# Editing a minibinder against a phage terminase small subunit

Our target was the P27 family phage terminase small subunit from Lactobacillales.

Target sequence: MAISLTKIKNTLLSKIDKEDSVEVEKVERYIYLVKLLRHLTDIVDKEGATTVTNNGPQKFTKPHPALVELSKINSQLIALEKTFNFRPVVKDKAKLAVLKNSDDDKRVSLV

Starting binder sequence: MSSSGSSFLDLFSELPLEERRAIFERIIKRIRKEAEENGPGSDLEPAFRQFEKDFEEDERYLKELRNS

This is the structural model for those sequences.
């Protein structure tokens, strides 16, 4: 099931510092790479993992060039996922260490 | 490990990680089928092995994400 590019982008934007233009550019690059991954996958689904090339009097079967590209794109996606500076999503209280009641529960279930 | 924010799985489920795994699995199955049809001695094996290696790395990465 393919998640929409818009949802992926919004998820990433919600987790980075939107004022950090480097992180925003990484999000845009991530979306472009996902789009390209999907496009190349469709090509391989339609054309197969091999292609036939004519070289004068002979035909050669070669790996489909999209395979190398798919591998590169996947590696770049993983690298981006590891390099994003995600904000700590300690919602509601990350920064409220003051909330302090740390050990117990995040809600005031006093008792 | 506690409750550092939302679980890592929330991010995992909102990125196309399962889609990428499924794509690679499908392509691996196709690669193996086409390699058999071309027979031994084909120059296809090095390129296909690189793709399989990348899938194995991706599978490890996804497994680590799901376990963390």
């Amino acid at each position: 099931m393919a998640i929409s590019l818009t949802k992926i982008k919004n998820t990433l934007l919600s987790k980075i510092d939107k004022e950090d233009s480097v992180e925003v550019e990484k999000v845009e690059r991530y979306i472009y790479l996902v789009k390209l991954l999907r496009h190349l996958t469709d090509i391989v689904d339609k054309e197969g993992a091999t292609t036939v090339t004519n070289n004068g009097p002979q035909k050669f079967t070669k790996p489909h060039p999209a395979l190398v590209e798919l591998s590169k794109i996947n590696s770049q996606l993983i690298a981006l996922e590891k390099t994003f500076n995600f904000r700590p999503v300690v919602k509601d209280k990350a920064k409220l260490a003051v909330l302090k009641n740390s050990d117990d529960d995040k809600r005031v279930s006093l008792v | 490990m506690s409750s550092s924010g939302s679980s890592f799985l929330d991010l995992f489920s909102e990125l196309p990680l399962e889609e990428r795994r499924a794509i690679f699995e499908r392509i691996i199955k196709r690669i193996r089928k086409e390699a058999e049809e071309n027979g031994p001695g084909s120059d296809l094996e090095p390129a296909f092995r690189q793709f399989e290696k990348d899938f194995e790395e991706d599978e490890r990465y996804l497994k680590e994400l799901r376990n963390s």

No experiment stands behind what follows: the structures and binding outcomes were all computed predictions.

## 1. Y61W

Let's begin in the binder's third helix, with Y61W. This variant was a keeper, predicted to bind the target better. The tyrosine had rested against target I78, E81 and K82 and hydrogen-bonded to E81, and tryptophan did all the same things. Its larger ring may have covered that patch more fully. Elsewhere, binder F24 reached target L70, and binder Q50 gained a hydrogen bond to target S71. This design became the parent, meaning the best so far and the basis for the next edit.

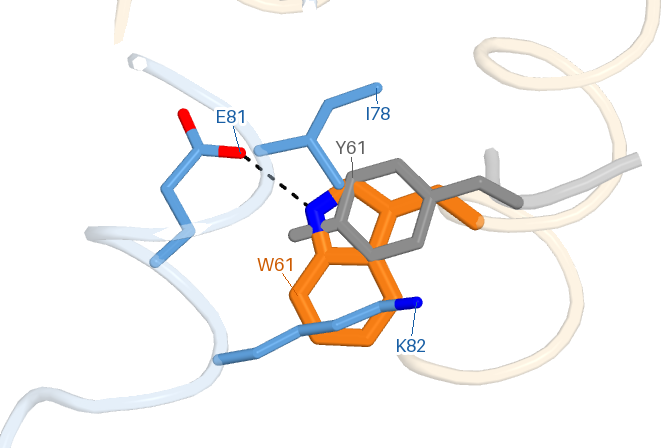
Binder edit Y61W beside target I78, E81 and K82, with the old side chain gray, the new one orange and target residues blue. Only one of the repeated predictions is pictured each time, with dashes for its possible hydrogen bonds; the description keeps to bonds found in a majority of the models.

## 2. S2R and E34R

Bearing S2R near its N-terminus and E34R in its second helix, the binder was predicted to bind less strongly. Position 2 made no lasting contact in either form. Binder E34 had nestled against target G48, A49 and T50, with hydrogen bonds to the backbone there, while arginine held only T50. Binder Q50 and D58 also lost their bonds to target S71 and N74. Arginine cannot accept hydrogen bonds as a carboxylate does, which made E34R the likelier cause, though neither edit was tested alone.

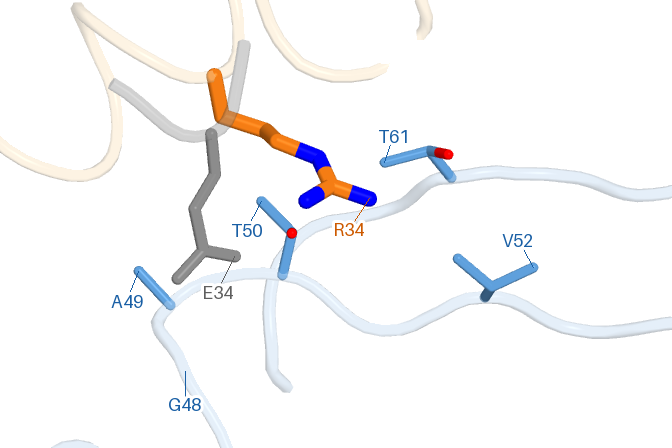
Binder edit E34R with target G48, A49, T50, V52 and T61.

## 3. D54Y

In the model, D54Y in the third helix appeared to leave the binder worse at binding. The aspartate had hydrogen-bonded to target S71. Tyrosine lay against target S71 and S75 without that bond, and the neighboring bonds from binder Q50 and D58 went too. New contacts from the first helix to target K7 and F86 did not compensate. A bulky ring probably fitted poorly into this small polar network.

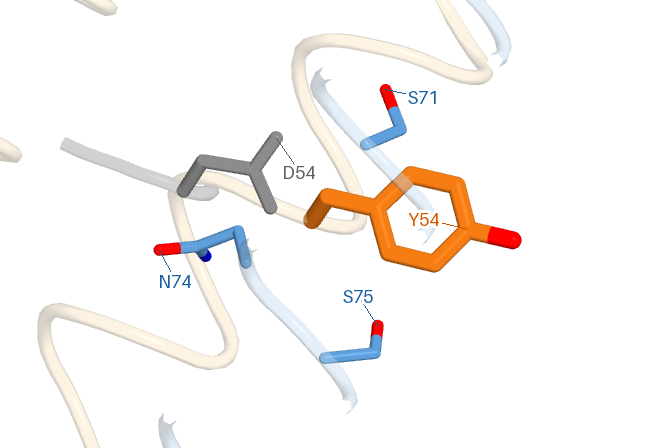
Binder edit D54Y with target S71, N74 and S75.

## 4. D54S

What about a small side chain at the same place? The D54S variant brought no predicted gain or loss, so the parent stayed. Serine kept the hydrogen bond to target S71, and its backbone bonded to target N74. Binder Q50 again let go of target S71, but binder D58 kept its bond. Taken with the tyrosine, this suggested that position 54 suited a small hydrogen-bonding residue, charged or not.

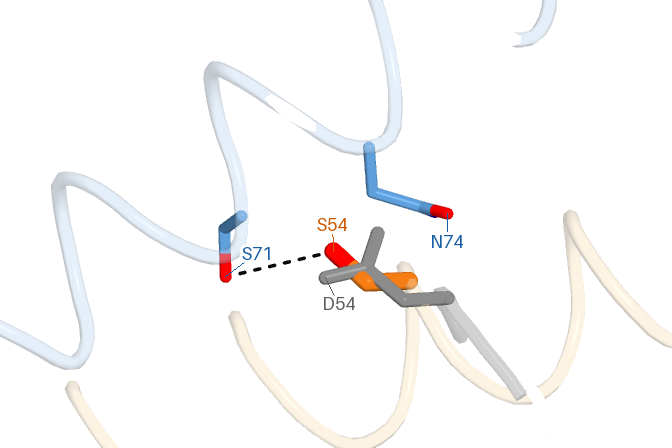
Binder edit D54S with target S71 and N74.

## 5. R20L

With R20L in its second helix, the binder was predicted to bind far less strongly. Consider how much that arginine had been doing: it lay along target L37 and L77, hydrogen-bonded to target Y30 and N74, and formed a salt bridge with target E81. The variant could not be placed reliably on the target, so we have no new contacts to compare. Leucine presumably offered some of the same hydrocarbon surface, but nothing to replace the charged tip.

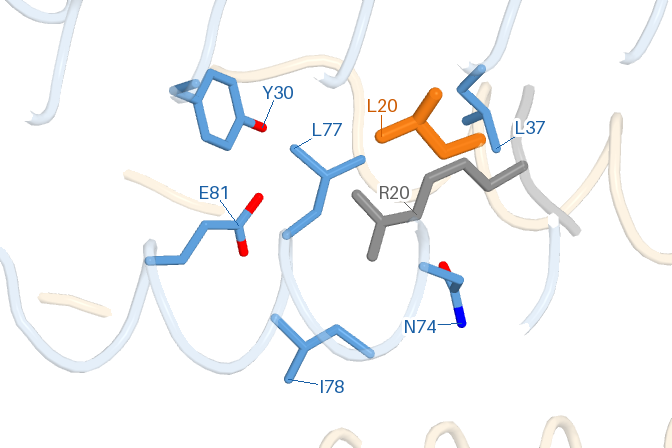
Binder edit R20L with target Y30, L37, N74, L77, I78 and E81.

## 6. L15N and E34Q

Together, L15N and E34Q appeared to weaken the modelled binding. Binder L15, in the loop after the first helix, had leaned on target L12 and Y30, whereas the polar asparagine only grazed target I3. Its neighbors E14 and P16 came away from target T11, I8 and V34, although binder F12 moved onto part of that surface. At position 34, glutamine kept most of the glutamate's contacts but lost the bond to the backbone of target T50. The loop's disruption looked larger, but either edit could have contributed.

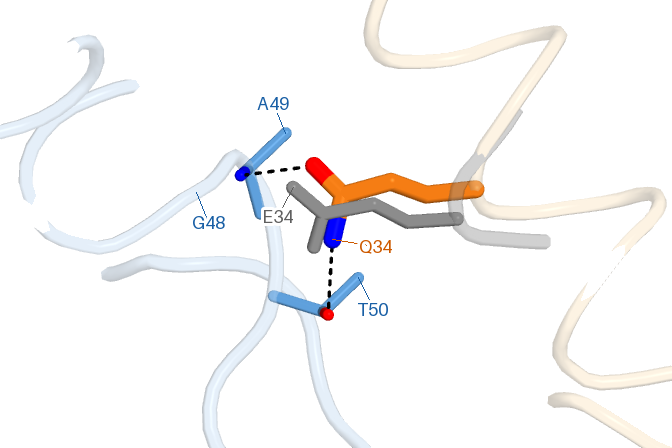
Binder edit E34Q with target G48, A49 and T50.

## 7. E19D

The E19D variant, altered early in the second helix, was one to drop, with weaker predicted binding. Glutamate had formed a salt bridge with target R38. Aspartate merely brushed target M1, A2 and I3. Binder P16 also slipped off target Y30 and V34, and binder F24 off target L70. Notice that the charge never changed. The side chain was just one carbon shorter, so reach seems to have mattered.

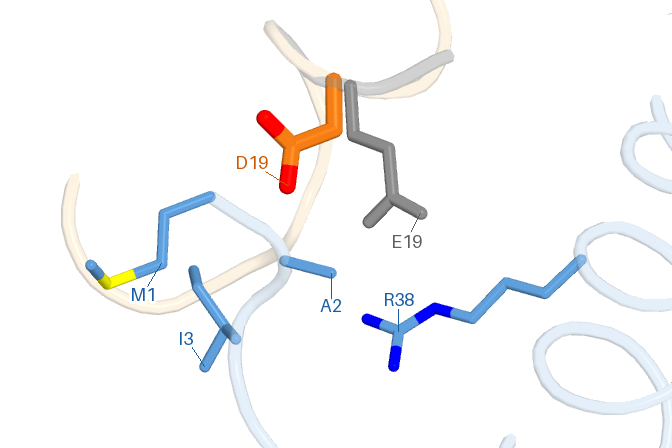
Binder edit E19D with target M1, A2, I3 and R38.

## 8. E34N

Carrying E34N alone, the binder was expected to hold the target less tightly. Asparagine still hydrogen-bonded to target T50, but gave up the backbone bonds and the close fit along target G48 to T50. A new bond from binder R30 to the backbone of target V44 did not make up for it. In this parent, the shorter, neutral amide was apparently a poor stand-in for glutamate.

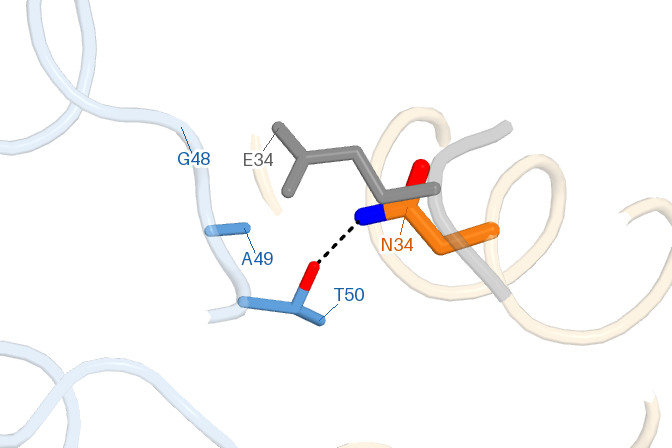
Binder edit E34N with target G48, A49 and T50.

## 9. R30K

In the model, R30K in the second helix left the binder no better or worse at binding. Arginine had bonded to the backbone of target D45 and touched target A49. Lysine simply rested against D45, while farther away binder E14 gained a salt bridge with target K7. The arginine's backbone bond therefore looked dispensable, but the edit was not kept.

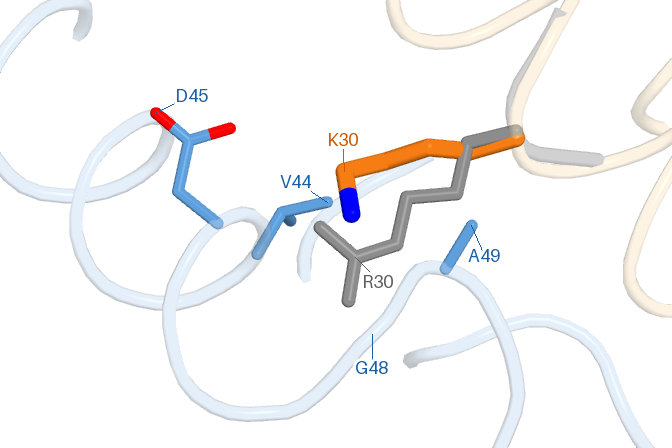
Binder edit R30K with target V44, D45, G48 and A49.

## 10. S2N and L11R

The variant with S2N and L11R came out about level with the parent in predicted binding, and was set aside. Position 2 again had no steady partner. Binder L11, in the first helix, had touched target F86, whereas arginine settled on nothing. The salt bridge from binder E14 to target K7 reappeared. Either the leucine's hydrophobic contact was worth little, or that bridge offset its loss.

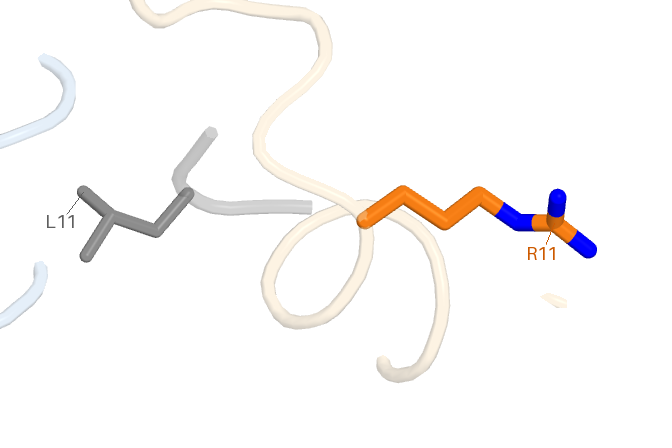
Binder edit L11R, with the old binder laid onto the new pose and no target residue near enough to draw.

## 11. R30L

Bearing R30L, the binder bound with essentially unchanged strength in the prediction, and the parent stood. Leucine kept the contact with target A49 and lost the bond to the backbone of target D45, while binder E14 once more paired with target K7. So position 30 seemed not to need a positive charge, even beside an acidic target residue.

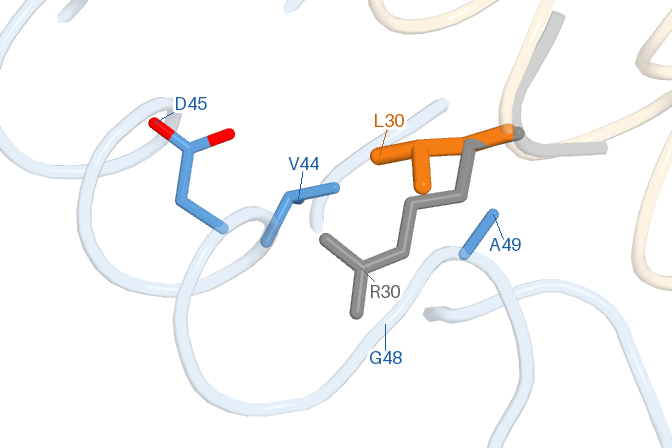
Binder edit R30L with target V44, D45, G48 and A49.

## 12. R30M and D58N

In the model, R30M with D58N appeared to leave the binder better at binding. Methionine gave up the arginine's hydrogen bond and spread across target V44, G48 and A49, where leucine had reached only A49. In the third helix, asparagine preserved the aspartate's bond to target N74 while removing a negative charge. The flexible, nonpolar methionine may have fitted better, or the neutral amide may have helped; no variant separated them. Both edits went into the new parent, joining Y61W.

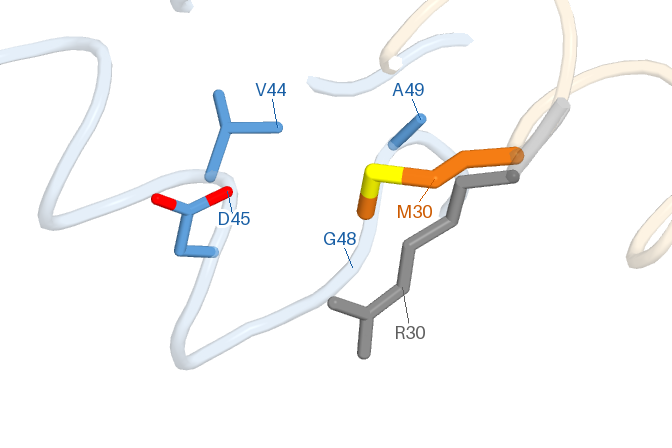
Binder edit R30M with target V44, D45, G48 and A49.

## 13. F12E and R20S

The variant combining F12E and R20S was a clear drop, predicted to bind far worse. Binder F12, in the first helix, had lain against target E81, but glutamate only skimmed target T11. Serine at position 20 kept a hydrogen bond to target N74, yet lost the salt bridge to target E81 and the packing against target L37 and L77. Binder E14 and L15 also left target T11 and L12. F12E may have shared the blame, but the result echoed step 5, where replacing R20 alone was enough for a large loss.

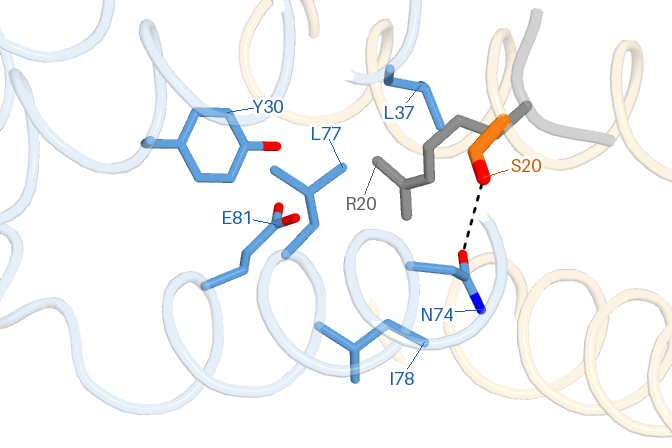
Binder edit R20S with target Y30, L37, N74, L77, I78 and E81.

## 14. I31V

With I31V in the second helix, the binder's predicted grip weakened. Isoleucine had sat against target L67, while valine made only glancing contact with target A49 and L67. Binder F51 picked up target L70, but that was not enough. Removing a single carbon probably loosened a close hydrophobic fit.

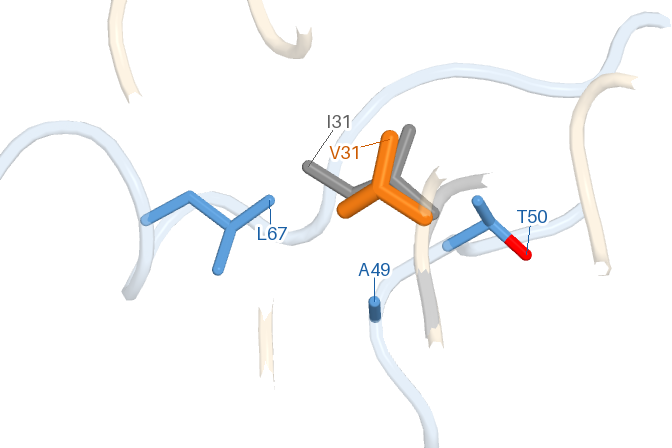
Binder edit I31V with target A49, T50 and L67.

## 15. L9Q

L9Q, in the first helix, appeared to make no real difference to the computed binding, and was not carried forward. Neither leucine nor glutamine had a stable contact with the target. That is probably why a swap from oily to polar passed unnoticed.

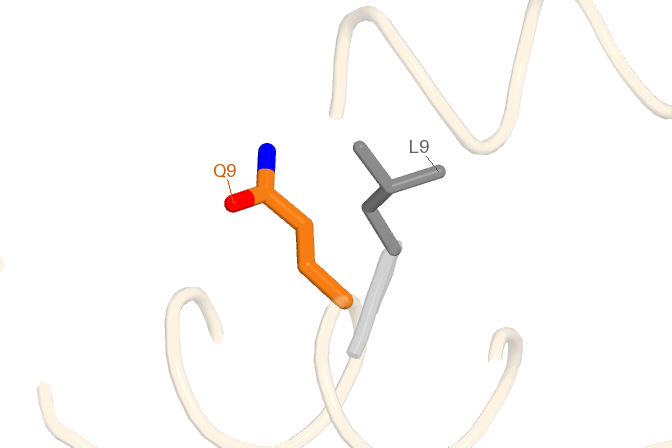
Binder edit L9Q, with no target residue close enough to be shown.

## 16. L15Y and L17Y

The variant with L15Y and L17Y was discarded, its predicted binding far weaker. At position 15, tyrosine left target L12 and Y30 for target I3. As in step 6, binder E14 and P16 lost their hold on target T11, I8 and V34. Binder L17, at the start of the second helix, had scarcely reached target E81, and its replacement found no steady contact. The repeated pattern suggested that the loop depended on leucine's shape at position 15, although that position was never edited alone.

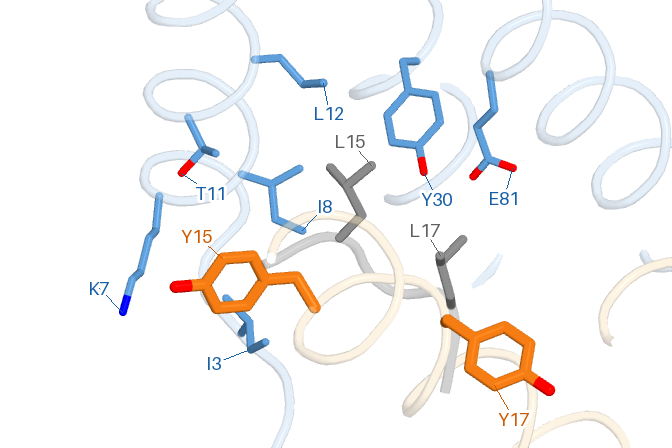
Binder edits L15Y and L17Y with target I3, K7, I8, T11, L12, Y30 and E81.

## 17. E34T

Bearing E34T, the binder was predicted to bind about as strongly as the parent, which stayed in place. Threonine lost the glutamate's hydrogen bonds to target A49 and T50 and hardly met T50 at all. Binder F48 gained target L67, while binder M30 lost target A49, and binder F24 and Q50 lost target S71. Why was threonine tolerated when asparagine was not? The contacts do not tell us, and the parent had changed in between. We cannot call the glutamate's bonds essential.

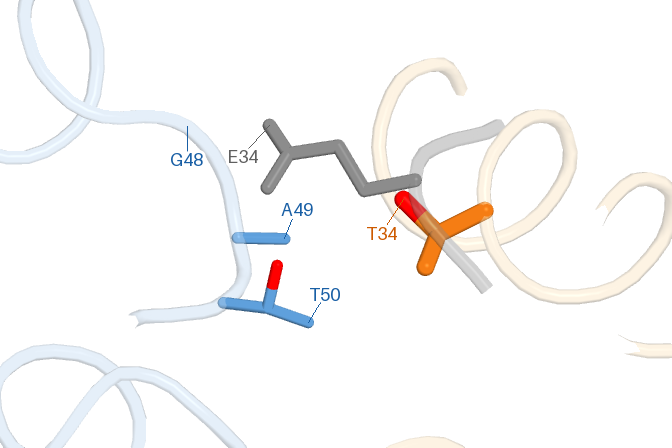
Binder edit E34T with target G48, A49 and T50.

## The final design and what the target favored

The best design came from step 12 and carried Y61W, R30M and D58N. It was predicted to bind far better than the start, with a confidently modelled interface.

Final binder sequence: MSSSGSSFLDLFSELPLEERRAIFERIIKMIRKEAEENGPGSDLEPAFRQFEKDFEENERWLKELRNS

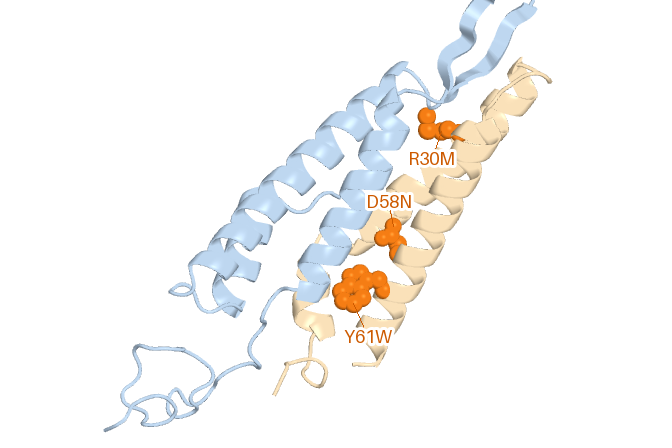
The whole final complex, with the target pale blue, the binder pale orange and the side chains that differ from the start as orange spheres.

So what did this target want? Above all, the predictions favored arginine at binder position 20, with its stem against target L37 and L77 and its charge paired with target E81. Nearby, they favored a glutamate at 19, long enough to reach target R38, and probably leucine at 15, against target L12 and Y30.

They also favored well-filled nonpolar contacts: isoleucine at binder position 31 on target L67, and tryptophan at 61 over target I78, E81 and K82. Methionine at 30 and asparagine at 58 were favored as a pair. Position 54 suited a small hydrogen-bonding partner for target S71. Glutamate was a sound choice at 34, with threonine tolerated in the final parent, while positions 9 and 11 seemed permissive.

What the predictions argued against was replacing binder R20, shortening E19 or I31, putting a bulky ring at 54 or asparagine at 34, and, on the evidence of paired edits, disturbing the loop around L15.